This worked example concerns a response regulator from the bacterium Dyadobacter psychrotolerans; the sequence used may be a single domain of it. Response regulators are the output half of bacterial two-component signalling systems.

Target sequence: MNDTICILLAEDDEDDVFLFDHALRDSGLTYMLTVVTDGSEVISELSSDIPPDLLFLDINMPRLNGIECFTLVKSTSGLPKIPVIFLSTNTSLKVVKQVEDLGAQGFIMKPNSIDALNHILASVLEIDWTKRKKQDFLFYGRT

The binder is a nanobody, a single antibody domain that makes most of its contacts through three loops, CDR1 to CDR3. Residues in both chains are numbered sequentially along the sequences shown.

Starting nanobody: EVQLVESGGGLVQAGGSLRLSCVASGITLSDEALAWYRQPPGNERDWVATILKEYILYADSVKGRFTVSRDNAKNTLYLQMNSLEPEDTATYYCWDVLSNIWGQGTLVTVSS

Here is the predicted structure of the unmutated complex.
Amino acid sequence: MNDTICILLAEDDEDDVFLFDHALRDSGLTYMLTVVTDGSEVISELSSDIPPDLLFLDINMPRLNGIECFTLVKSTSGLPKIPVIFLSTNTSLKVVKQVEDLGAQGFIMKPNSIDALNHILASVLEIDWTKRKKQDFLFYGRT
Amino acid sequence: EVQLVESGGGLVQAGGSLRLSCVASGITLSDEALAWYRQPPGNERDWVATILKEYILYADSVKGRFTVSRDNAKNTLYLQMNSLEPEDTATYYCWDVLSNIWGQGTLVTVSS
Repeated sequence: MNDTICILLAEDDEDDVFLFDHALRDSGLTYMLTVVTDGSEVISELSSDIPPDLLFLDINMPRLNGIECFTLVKSTSGLPKIPVIFLSTNTSLKVVKQVEDLGAQGFIMKPNSIDALNHILASVLEIDWTKRKKQDFLFYGRT
Repeated sequence: EVQLVESGGGLVQAGGSLRLSCVASGITLSDEALAWYRQPPGNERDWVATILKEYILYADSVKGRFTVSRDNAKNTLYLQMNSLEPEDTATYYCWDVLSNIWGQGTLVTVSS
């Protein structure tokens, strides 16, 4: 029985990639992580013969930002419809609502503290997004 | 306000070509994700192609036969359809993804 979850992370900040990978190793999941640093590479990964099960998508990336990338993904029916969770450090409620209306499944507000980020990621990774259903949209530190 | 108006549909014989236009107002095409969809008679809308910046994606069923382009001076998106087949018969729609605005559609009929 193959229970491996294939996770795609689109993130250009190496420190944030390191933290995400650390949270995955601590999660108890059986997983494969693919990391891309450019929104254009997301399309390539979604079009592959073995597409990911779940996409974590940072907003602030060069060339094709996360919102542009998601808009392109949503414009097609030829790509697999997988859950997309956004990440951002600079978030207005307008942006949060915009991506929710486009059909994203979650939004992580990155806190300033490593411990807070690890806590948020642990909570998010306990959710089985591939089976979806009832979950909060916005994830942030306790404040 | 965003408005999209398609034109250029008509009756064409199999193997023929047709060019559709989508004229936009209220947006600048170079900054928008725009898609062509089609709805065959009695069926759901099917994705045809999407353009955003320099990125263009095509459905496998039209790849190599259809070409998307735009003219930013005329704020117009084009769909060049070559080697048309009867299964390409549909109403073709232009869609602005972010605003969720659709055009009225233009009918393409491909006869054998």

Every structure here is computed, and every effect on binding comes from a structure prediction model's scoring of the interface; nothing has been measured.

In the starting model, CDR2 does much of the work. Binder Leu52 lies against target Leu64, Glu68 and Leu72, and binder Leu57 also meets Leu72. Binder Tyr55 covers target Ser40 and Leu64, while binder Lys53 forms a salt bridge with target Glu68 and a hydrogen bond to the backbone of target Arg63. Binder Thr50 hydrogen-bonds to target Ser75 and its backbone, and touches Leu72. From CDR3, binder Trp95 and Val97 pack on target Ser75, Val97 also reaches target Thr71, and binder Leu98 sits against target Gln98 and Leu102. In CDR1, binder Ala33 touches target Thr71. Framework residues Tyr37 and Trp47 hydrogen-bond to the backbone of target Ser75, and Trp47 also packs on target Thr76 and Ser77. This design is the first template.

## Mutant 1: positions 52, 55, 57 and 97

The mutations are Leu52 to Tyr, Tyr55 to Gln, Leu57 to Asn and Val97 to Met. With them, the binder is predicted to hold the target far less firmly, and the template stays. In the template, Leu52, Tyr55 and Leu57 cover target Leu64 and Leu72, with Val97 beside Thr71 and Ser75. The model finds no reliable placement for the mutant. Putting polar Gln and Asn against leucines probably costs some greasy contact, but the four changes cannot be separated.

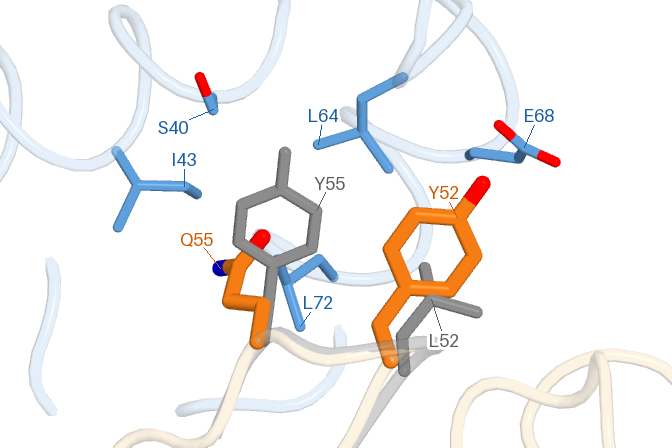
Leu52 to Tyr and Tyr55 to Gln placed on the template's pose, with the old side chains in gray, the new ones in orange and target Ser40, Ile43, Leu64, Glu68 and Leu72 in blue. The close-ups each come from a single predicted structure, whose polar contacts are dashed; the description keeps to bonds found in a majority of the models.

## Mutant 2: positions 35, 55, 97 and 98

Here Ala35 becomes Gln, Tyr55 becomes Ser, Val97 becomes Ile and Leu98 becomes His. The short version for this set: likely much worse binding, so the template is kept. Ala35 only grazes target Ser75, Tyr55 covers target Ser40 and Leu64, Val97 meets Thr71 and Ser75, and Leu98 rests on Gln98 and Leu102. None of these contacts can be traced in the mutant, whose modelled position is uncertain. Ser in place of Tyr removes a large aromatic surface, one plausible contributor among four.

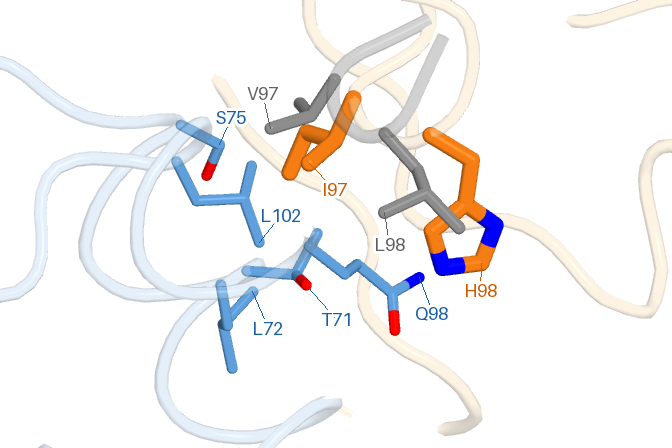
Val97 to Ile and Leu98 to His placed on the template's pose, with target Thr71, Leu72, Ser75, Gln98 and Leu102.

## Mutant 3: positions 50 and 57

Two CDR2 mutations are made, Thr50 to Trp and Leu57 to Ile. The variant's predicted binding to the target falls far below the template's, which carries on unchanged. Thr50 is small and polar, packing on target Leu72 and Ser75 while hydrogen-bonding to Ser75. Leu57 packs on Leu72. The model cannot settle how the mutant docks. Trp is much larger than Thr and may not fit beside Ser75, although the change at Leu57 could share the blame.

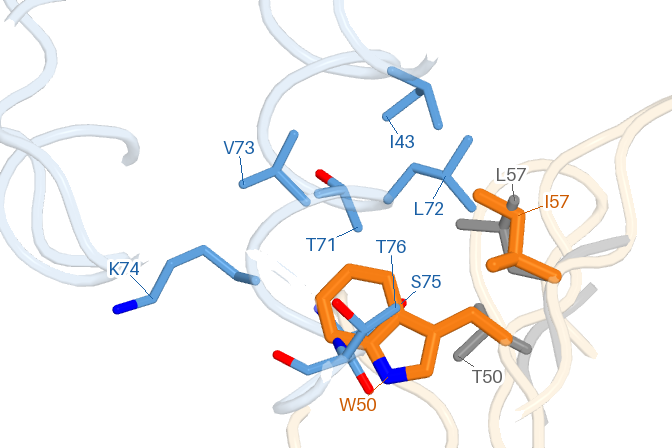
Thr50 to Trp and Leu57 to Ile placed on the template's pose, with target Ile43, Thr71, Leu72, Val73, Lys74, Ser75 and Thr76.

## Mutant 4: positions 98 and 100

In CDR3, Leu98 becomes Ile and Asn100 becomes Asp. The variant's affinity probably rises above the template's, and it becomes the new template. Leu98 had packed on target Gln98 and Leu102; Ile98 keeps Leu102 and exchanges Gln98 for Thr71. Position 100 has no steady target contact before or after. Elsewhere, binder Ala33 loses its contact with Thr71 and Trp47 loses Ser77. Ile stays hydrophobic and so still suits Leu102, but the contacts do not account for the gain, nor do they divide it between the two mutations.

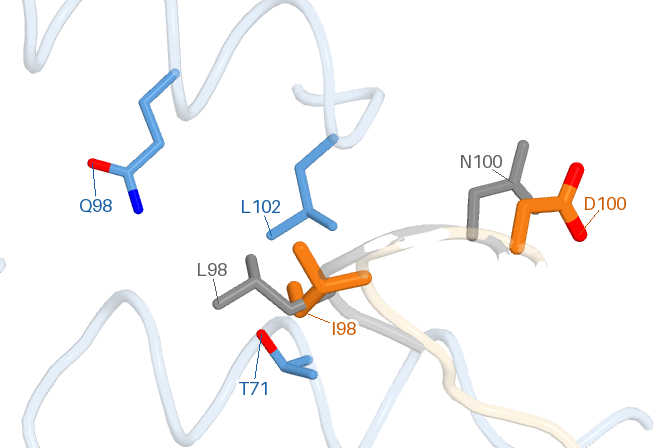
Leu98 to Ile and Asn100 to Asp, with target Thr71, Gln98 and Leu102.

## Mutant 5: positions 52, 53, 55 and 57

The new template receives four CDR2 mutations: Leu52 to Val, Lys53 to Arg, Tyr55 to Phe and Leu57 to Ile. With these, the binder is expected to hold the target far less firmly, and the template does not change. In it, Leu52 packs on target Glu68 and Leu72, Lys53 pairs with Glu68, Tyr55 lies on Leu64, and Leu57 touches Ile43 and Leu72. Each replacement resembles the original: Arg keeps the positive charge, and Phe keeps the ring. Still, no dependable pose emerges. Small losses of fit may add up, but the contacts cannot show which one matters.

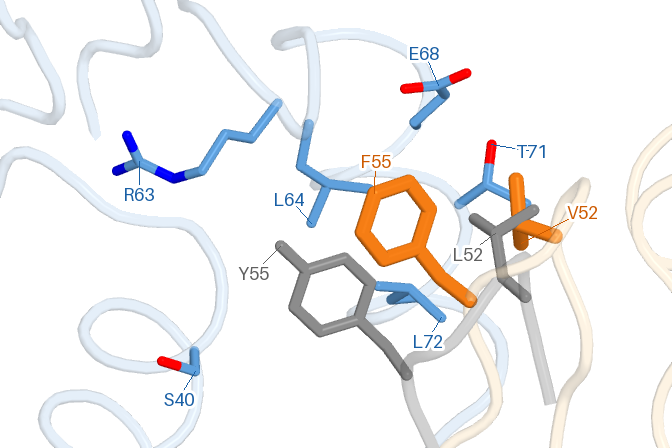
Tyr55 to Phe and Leu52 to Val, with target Ser40, Arg63, Leu64, Glu68, Thr71 and Leu72.

## Mutant 6: positions 50, 52, 55 and 97

The mutations are Thr50 to Arg, Leu52 to Ile, Tyr55 to Ala and Val97 to Ala. The short version: likely much worse binding, with no change of template. Thr50 hydrogen-bonds to and packs on target Ser75, Leu52 meets Glu68 and Leu72, Tyr55 covers Leu64, and Val97 lies on Thr71 and Ser75. The mutant is left without a pose that can be trusted. Cutting both Tyr55 and Val97 back to Ala shrinks the contact surface, a likely part of the loss, while Arg50 adds bulk and charge where Thr had been.

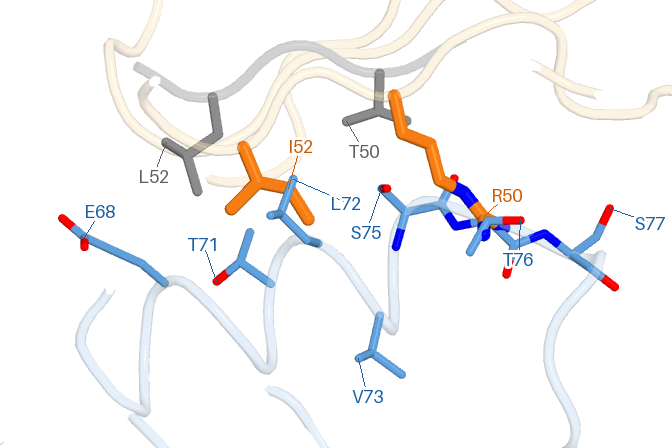
Thr50 to Arg and Leu52 to Ile placed on the template's pose, with target Glu68, Thr71, Leu72, Val73, Ser75, Thr76 and Ser77.

## Mutant 7: positions 31, 34, 56 and 99

Asp31 becomes Asn, Leu34 becomes Ile, Ile56 becomes Lys and Ser99 becomes Gly. The variant's predicted binding to the target outperforms the template's, so all four mutations are carried forward. None of the four positions has a steady target contact, either before or after. The one contact regained is elsewhere, where binder Ala33 again packs on target Thr71. That is too little to explain the improvement, and the set gives no way to tell which mutation helps.

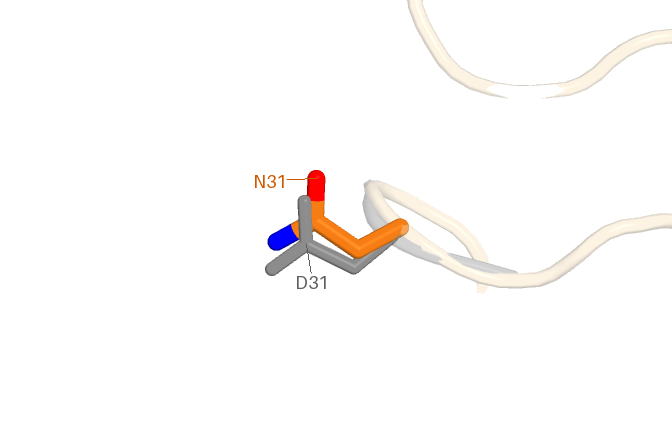
Asp31 to Asn, with no target residue close enough to be drawn.

## Mutant 8: positions 53 and 55

Two neighbours in CDR2 are altered, Lys53 to Gly and Tyr55 to Leu. The variant's affinity probably sinks far below the template's, which remains in place. Lys53 forms the salt bridge with target Glu68, and Tyr55 packs on Ser40 and Leu64. The mutant's docking is left unresolved. Gly has no side chain with which to answer the negative charge of Glu68, which probably hurts, though Leu55 also gives up the aromatic ring.

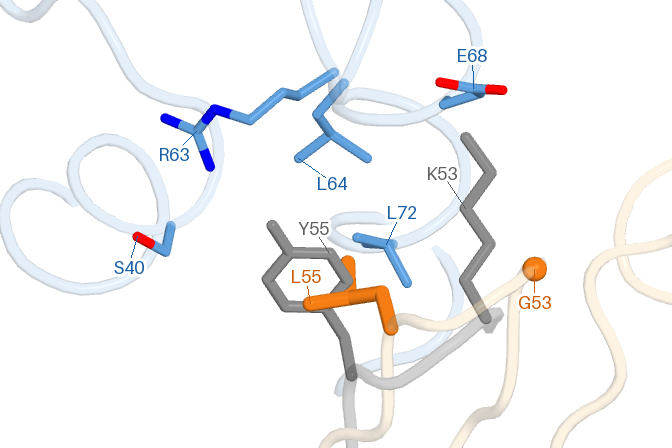
Tyr55 to Leu and Lys53 to Gly, with target Ser40, Arg63, Leu64, Glu68 and Leu72.

## Mutant 9: position 32

A single CDR1 mutation turns Glu32 into Arg. With it, the binder is predicted to hold the target more firmly, and this mutant becomes the template. The side chain switches from negative to positive, yet neither Glu32 nor Arg32 makes a steady contact with the target. The only gain is at binder Thr50, which packs on target Leu72 again. Because the mutation is made alone, the predicted benefit belongs to it, but the contacts leave its cause open.

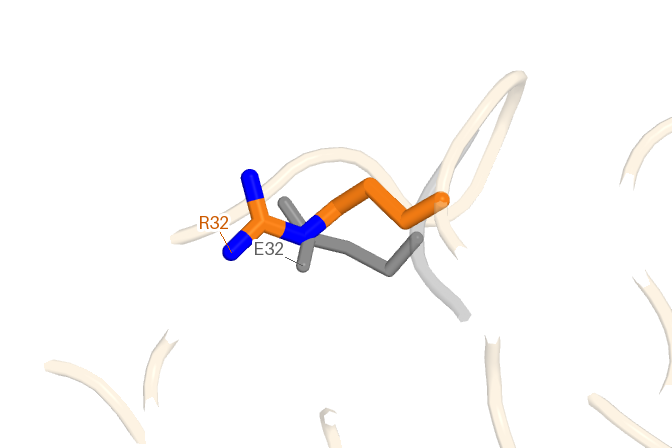
Glu32 to Arg, with no target residue close enough to be drawn.

## Mutant 10: position 28

Thr28, also in CDR1, becomes Ser. The short version: likely no change in binding, and the template is retained. Neither residue makes steady contact with the target. Ser keeps the hydroxyl and drops only a methyl group, so a small chemical change away from the interface plausibly has little effect.

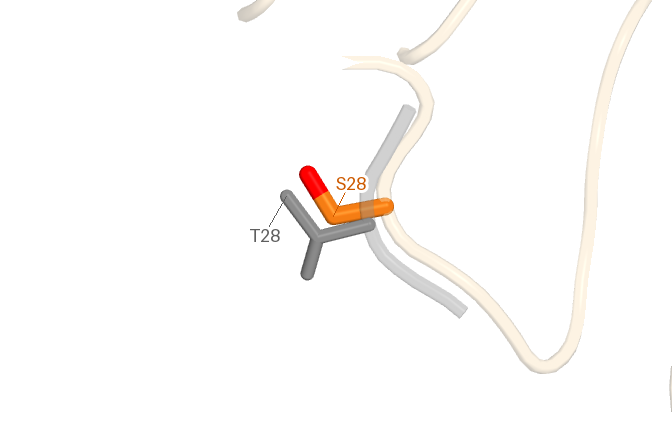
Thr28 to Ser, with no target residue close enough to be drawn.

## Mutant 11: positions 33, 50, 52 and 98

The mutations are Ala33 to Gly, Thr50 to Asp, Leu52 to Gly and Ile98 to Arg. The variant is predicted to underperform the template by a wide margin and is set aside. Ala33 touches target Thr71; Thr50 packs on Leu72 and Ser75 and hydrogen-bonds to Ser75; Leu52 spans Leu64, Glu68 and Leu72; Ile98 packs on Thr71 and Leu102. Without a firm pose, their replacements cannot be assigned contacts. Gly52 removes a hydrophobic side chain and Arg98 sets a charge near Leu102, both plausible costs.

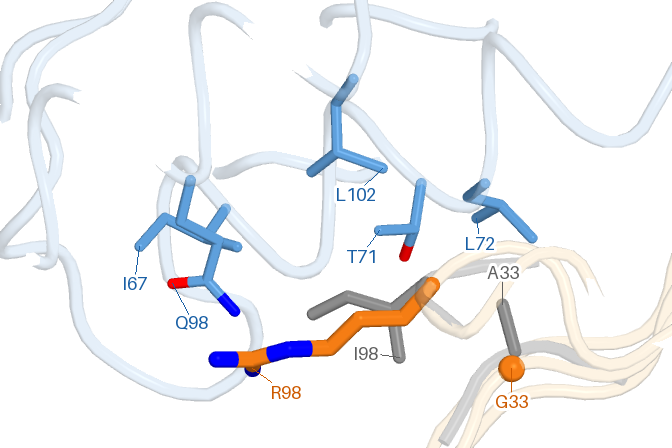
Ile98 to Arg and Ala33 to Gly placed on the template's pose, with target Ile67, Thr71, Leu72, Gln98 and Leu102.

## Mutant 12: positions 53, 55, 57 and 97

Lys53 becomes Asn, Tyr55 becomes Thr, Leu57 becomes Phe and Val97 becomes Trp. The variant's affinity probably drops far below that of the template, which stands. Lys53 hydrogen-bonds to the backbone of target Arg63 and pairs with Glu68. Tyr55 covers Ser40 and Leu64, Leu57 meets Ile43 and Leu72, and Val97 touches Thr71, Lys74 and Ser75. The prediction is unsure where the mutant sits. Asn is neutral and cannot replace the salt bridge, a probable loss among several.

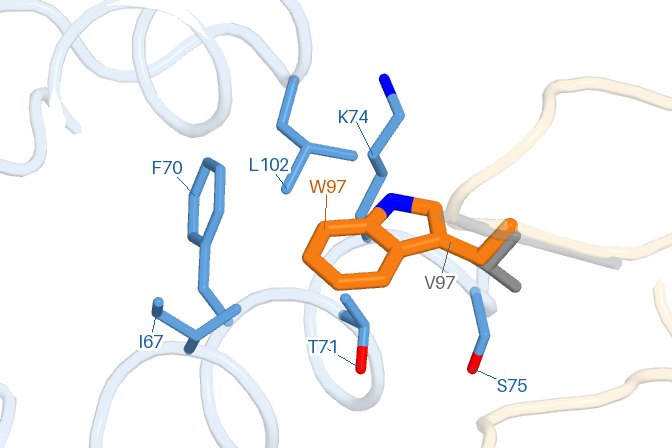
Val97 to Trp placed on the template's pose, with target Ile67, Phe70, Thr71, Lys74, Ser75 and Leu102.

## Mutant 13: positions 52 and 57

Leu52 becomes Gly and Leu57 becomes Met. With this pair, the binder is modelled as holding the target far less firmly, and the template goes on as before. Leu52 packs on target Leu64, Glu68 and Leu72, and Leu57 on Ile43 and Leu72. No convincing arrangement is found for the mutant. Met is still hydrophobic, whereas Gly strips the side chain away, so position 52 is the likelier source of trouble, though not a proven one.

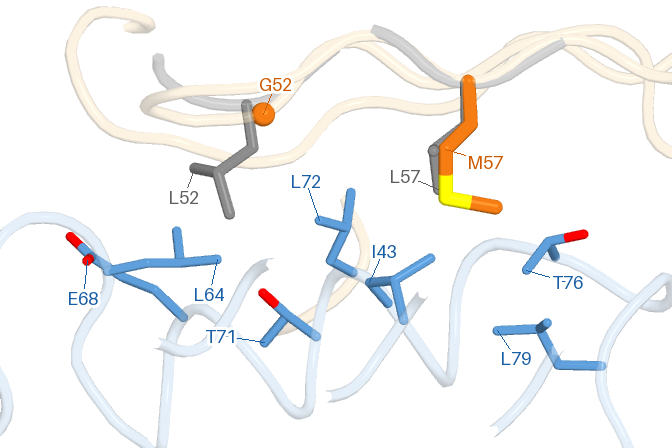
Leu57 to Met and Leu52 to Gly placed on the template's pose, with target Ile43, Leu64, Glu68, Thr71, Leu72, Thr76 and Leu79.

## Mutant 14: positions 53 and 98

Lys53 becomes Ile and Ile98 becomes Tyr. The short version: likely much worse binding, and the template holds its place. Lys53 pairs with target Glu68 and hydrogen-bonds to the backbone of Arg63, while Ile98 packs on Thr71 and Leu102. The mutant's pose cannot be relied on. Ile53 cannot form a salt bridge, and Tyr98 is bulkier than Ile; either could contribute.

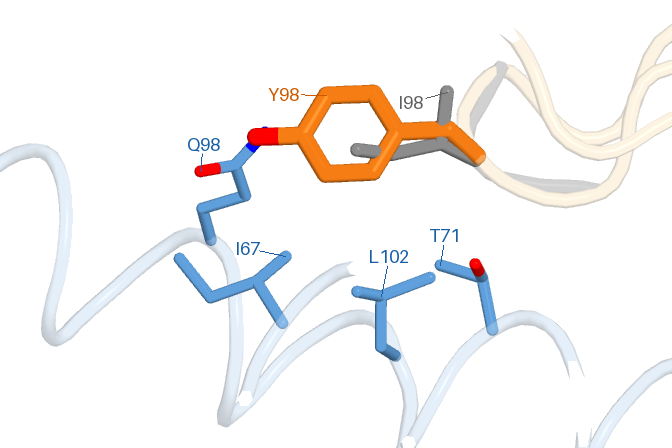
Ile98 to Tyr placed on the template's pose, with target Ile67, Thr71, Gln98 and Leu102.

## Mutant 15: positions 55, 57, 95 and 98

The mutations are Tyr55 to Asn, Leu57 to Thr, Trp95 to Leu and Ile98 to Trp. The variant's predicted binding trails the template's by a large margin, and none of the four is kept. Tyr55 lies on target Ser40 and Leu64, Leu57 on Ile43 and Leu72, Trp95 on Ser75, and Ile98 on Thr71 and Leu102. What replaces these contacts is unclear. Two aromatic side chains leave positions that touch the target, which probably weakens the packing.

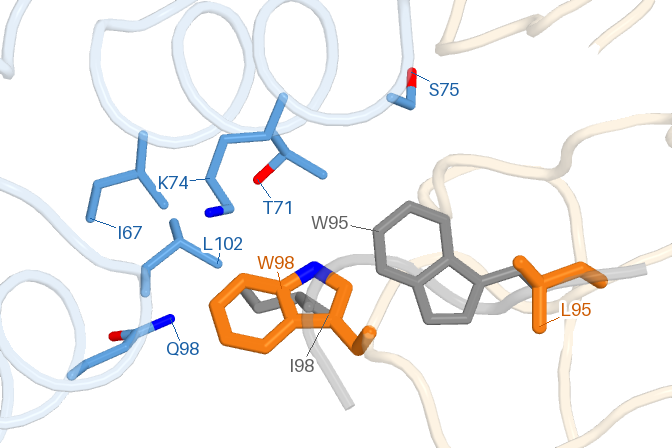
Ile98 to Trp and Trp95 to Leu, with target Ile67, Thr71, Lys74, Ser75, Gln98 and Leu102.

## Mutant 16: positions 35, 52, 55 and 98

Ala35 becomes Gly, Leu52 becomes Glu, Tyr55 becomes Asp and Ile98 returns to Leu. The variant's affinity probably lies far below the template's, so the template is unchanged. Leu52 packs on target Leu64, Glu68 and Leu72, Tyr55 on Ser40 and Leu64, and Ile98 on Thr71 and Leu102; Ala35 has only a faint contact with Ser75. Again the docking is uncertain. Glu52 would bring a negative charge towards negative Glu68 and greasy leucines, a likely penalty.

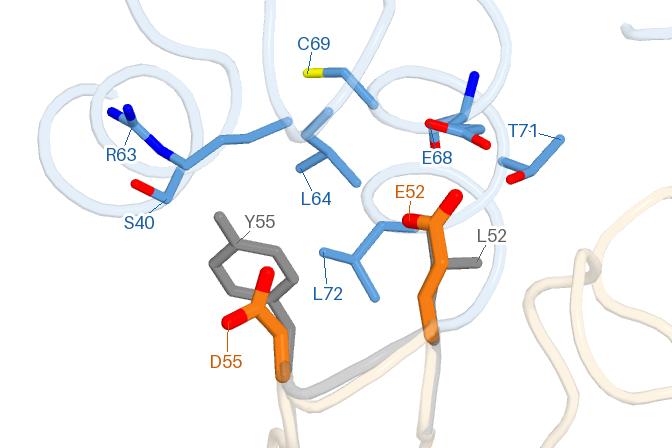
Leu52 to Glu and Tyr55 to Asp placed on the template's pose, with target Ser40, Arg63, Leu64, Glu68, Cys69, Thr71 and Leu72.

## Mutant 17: position 35

Ala35 alone becomes Ile. With this mutation, the binder is predicted to hold the target far less firmly, and the template is kept. Ala35 has only a marginal contact with target Ser75, but the model loses confidence in the pose once Ile is there. Since nothing else changes, the loss belongs to this mutation. Ile is larger than Ala, so crowding is a reasonable inference.

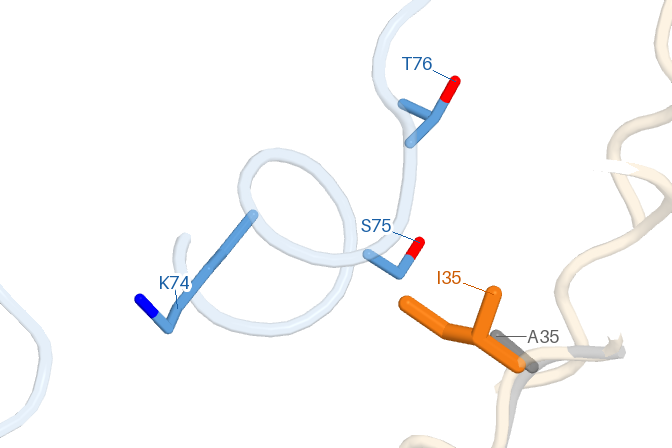
Ala35 to Ile placed on the template's pose, with target Lys74, Ser75 and Thr76.

## The best design and its lessons

The best design is the mutant made by Glu32 to Arg. It also carries Leu98 to Ile, Asn100 to Asp, Asp31 to Asn, Leu34 to Ile, Ile56 to Lys and Ser99 to Gly, and is predicted to bind far better than the starting nanobody.

Final nanobody: EVQLVESGGGLVQAGGSLRLSCVASGITLSNRAIAWYRQPPGNERDWVATILKEYKLYADSVKGRFTVSRDNAKNTLYLQMNSLEPEDTATYYCWDVIGDIWGQGTLVTVSS

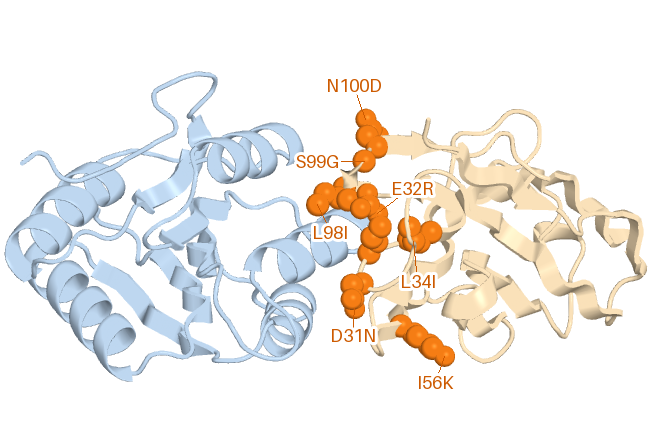
The whole final complex, with the target in pale blue, the binder in pale orange and the side chains that differ from the start as orange spheres.

The predictions favor a binder that matches a greasy patch edged with polar and charged groups. Leu52 and Leu57 supply hydrophobic side chains to target Leu72, with Leu52 also reaching Leu64 and Leu57 reaching Ile43. Tyr55 covers Ser40 and Leu64, and every replacement tried there, even Phe, belongs to a losing set. Lys53 answers the negative charge of Glu68; Arg, which keeps that charge, also appears only in a losing set, so charge alone may not be enough. Thr50 offers a small polar side chain to Ser75, where Trp, Arg and Asp all accompany losses. Trp95 and Val97 complete the packing around Ser75, and Ile98 suits Thr71 and Leu102.

Most of these contact positions were changed only in company, so the advice to leave them alone is cautious. The clearest warning concerns position 35, where Ile fails by itself: keep that side chain small. The predicted gains come mostly from residues without steady target contacts. Only Glu32 to Arg is isolated as helpful; the other six mutations arrived in groups, and their separate worth is unknown. The predictions therefore favor preserving the central contacts and exploring the residues around them, preferably one mutation at a time.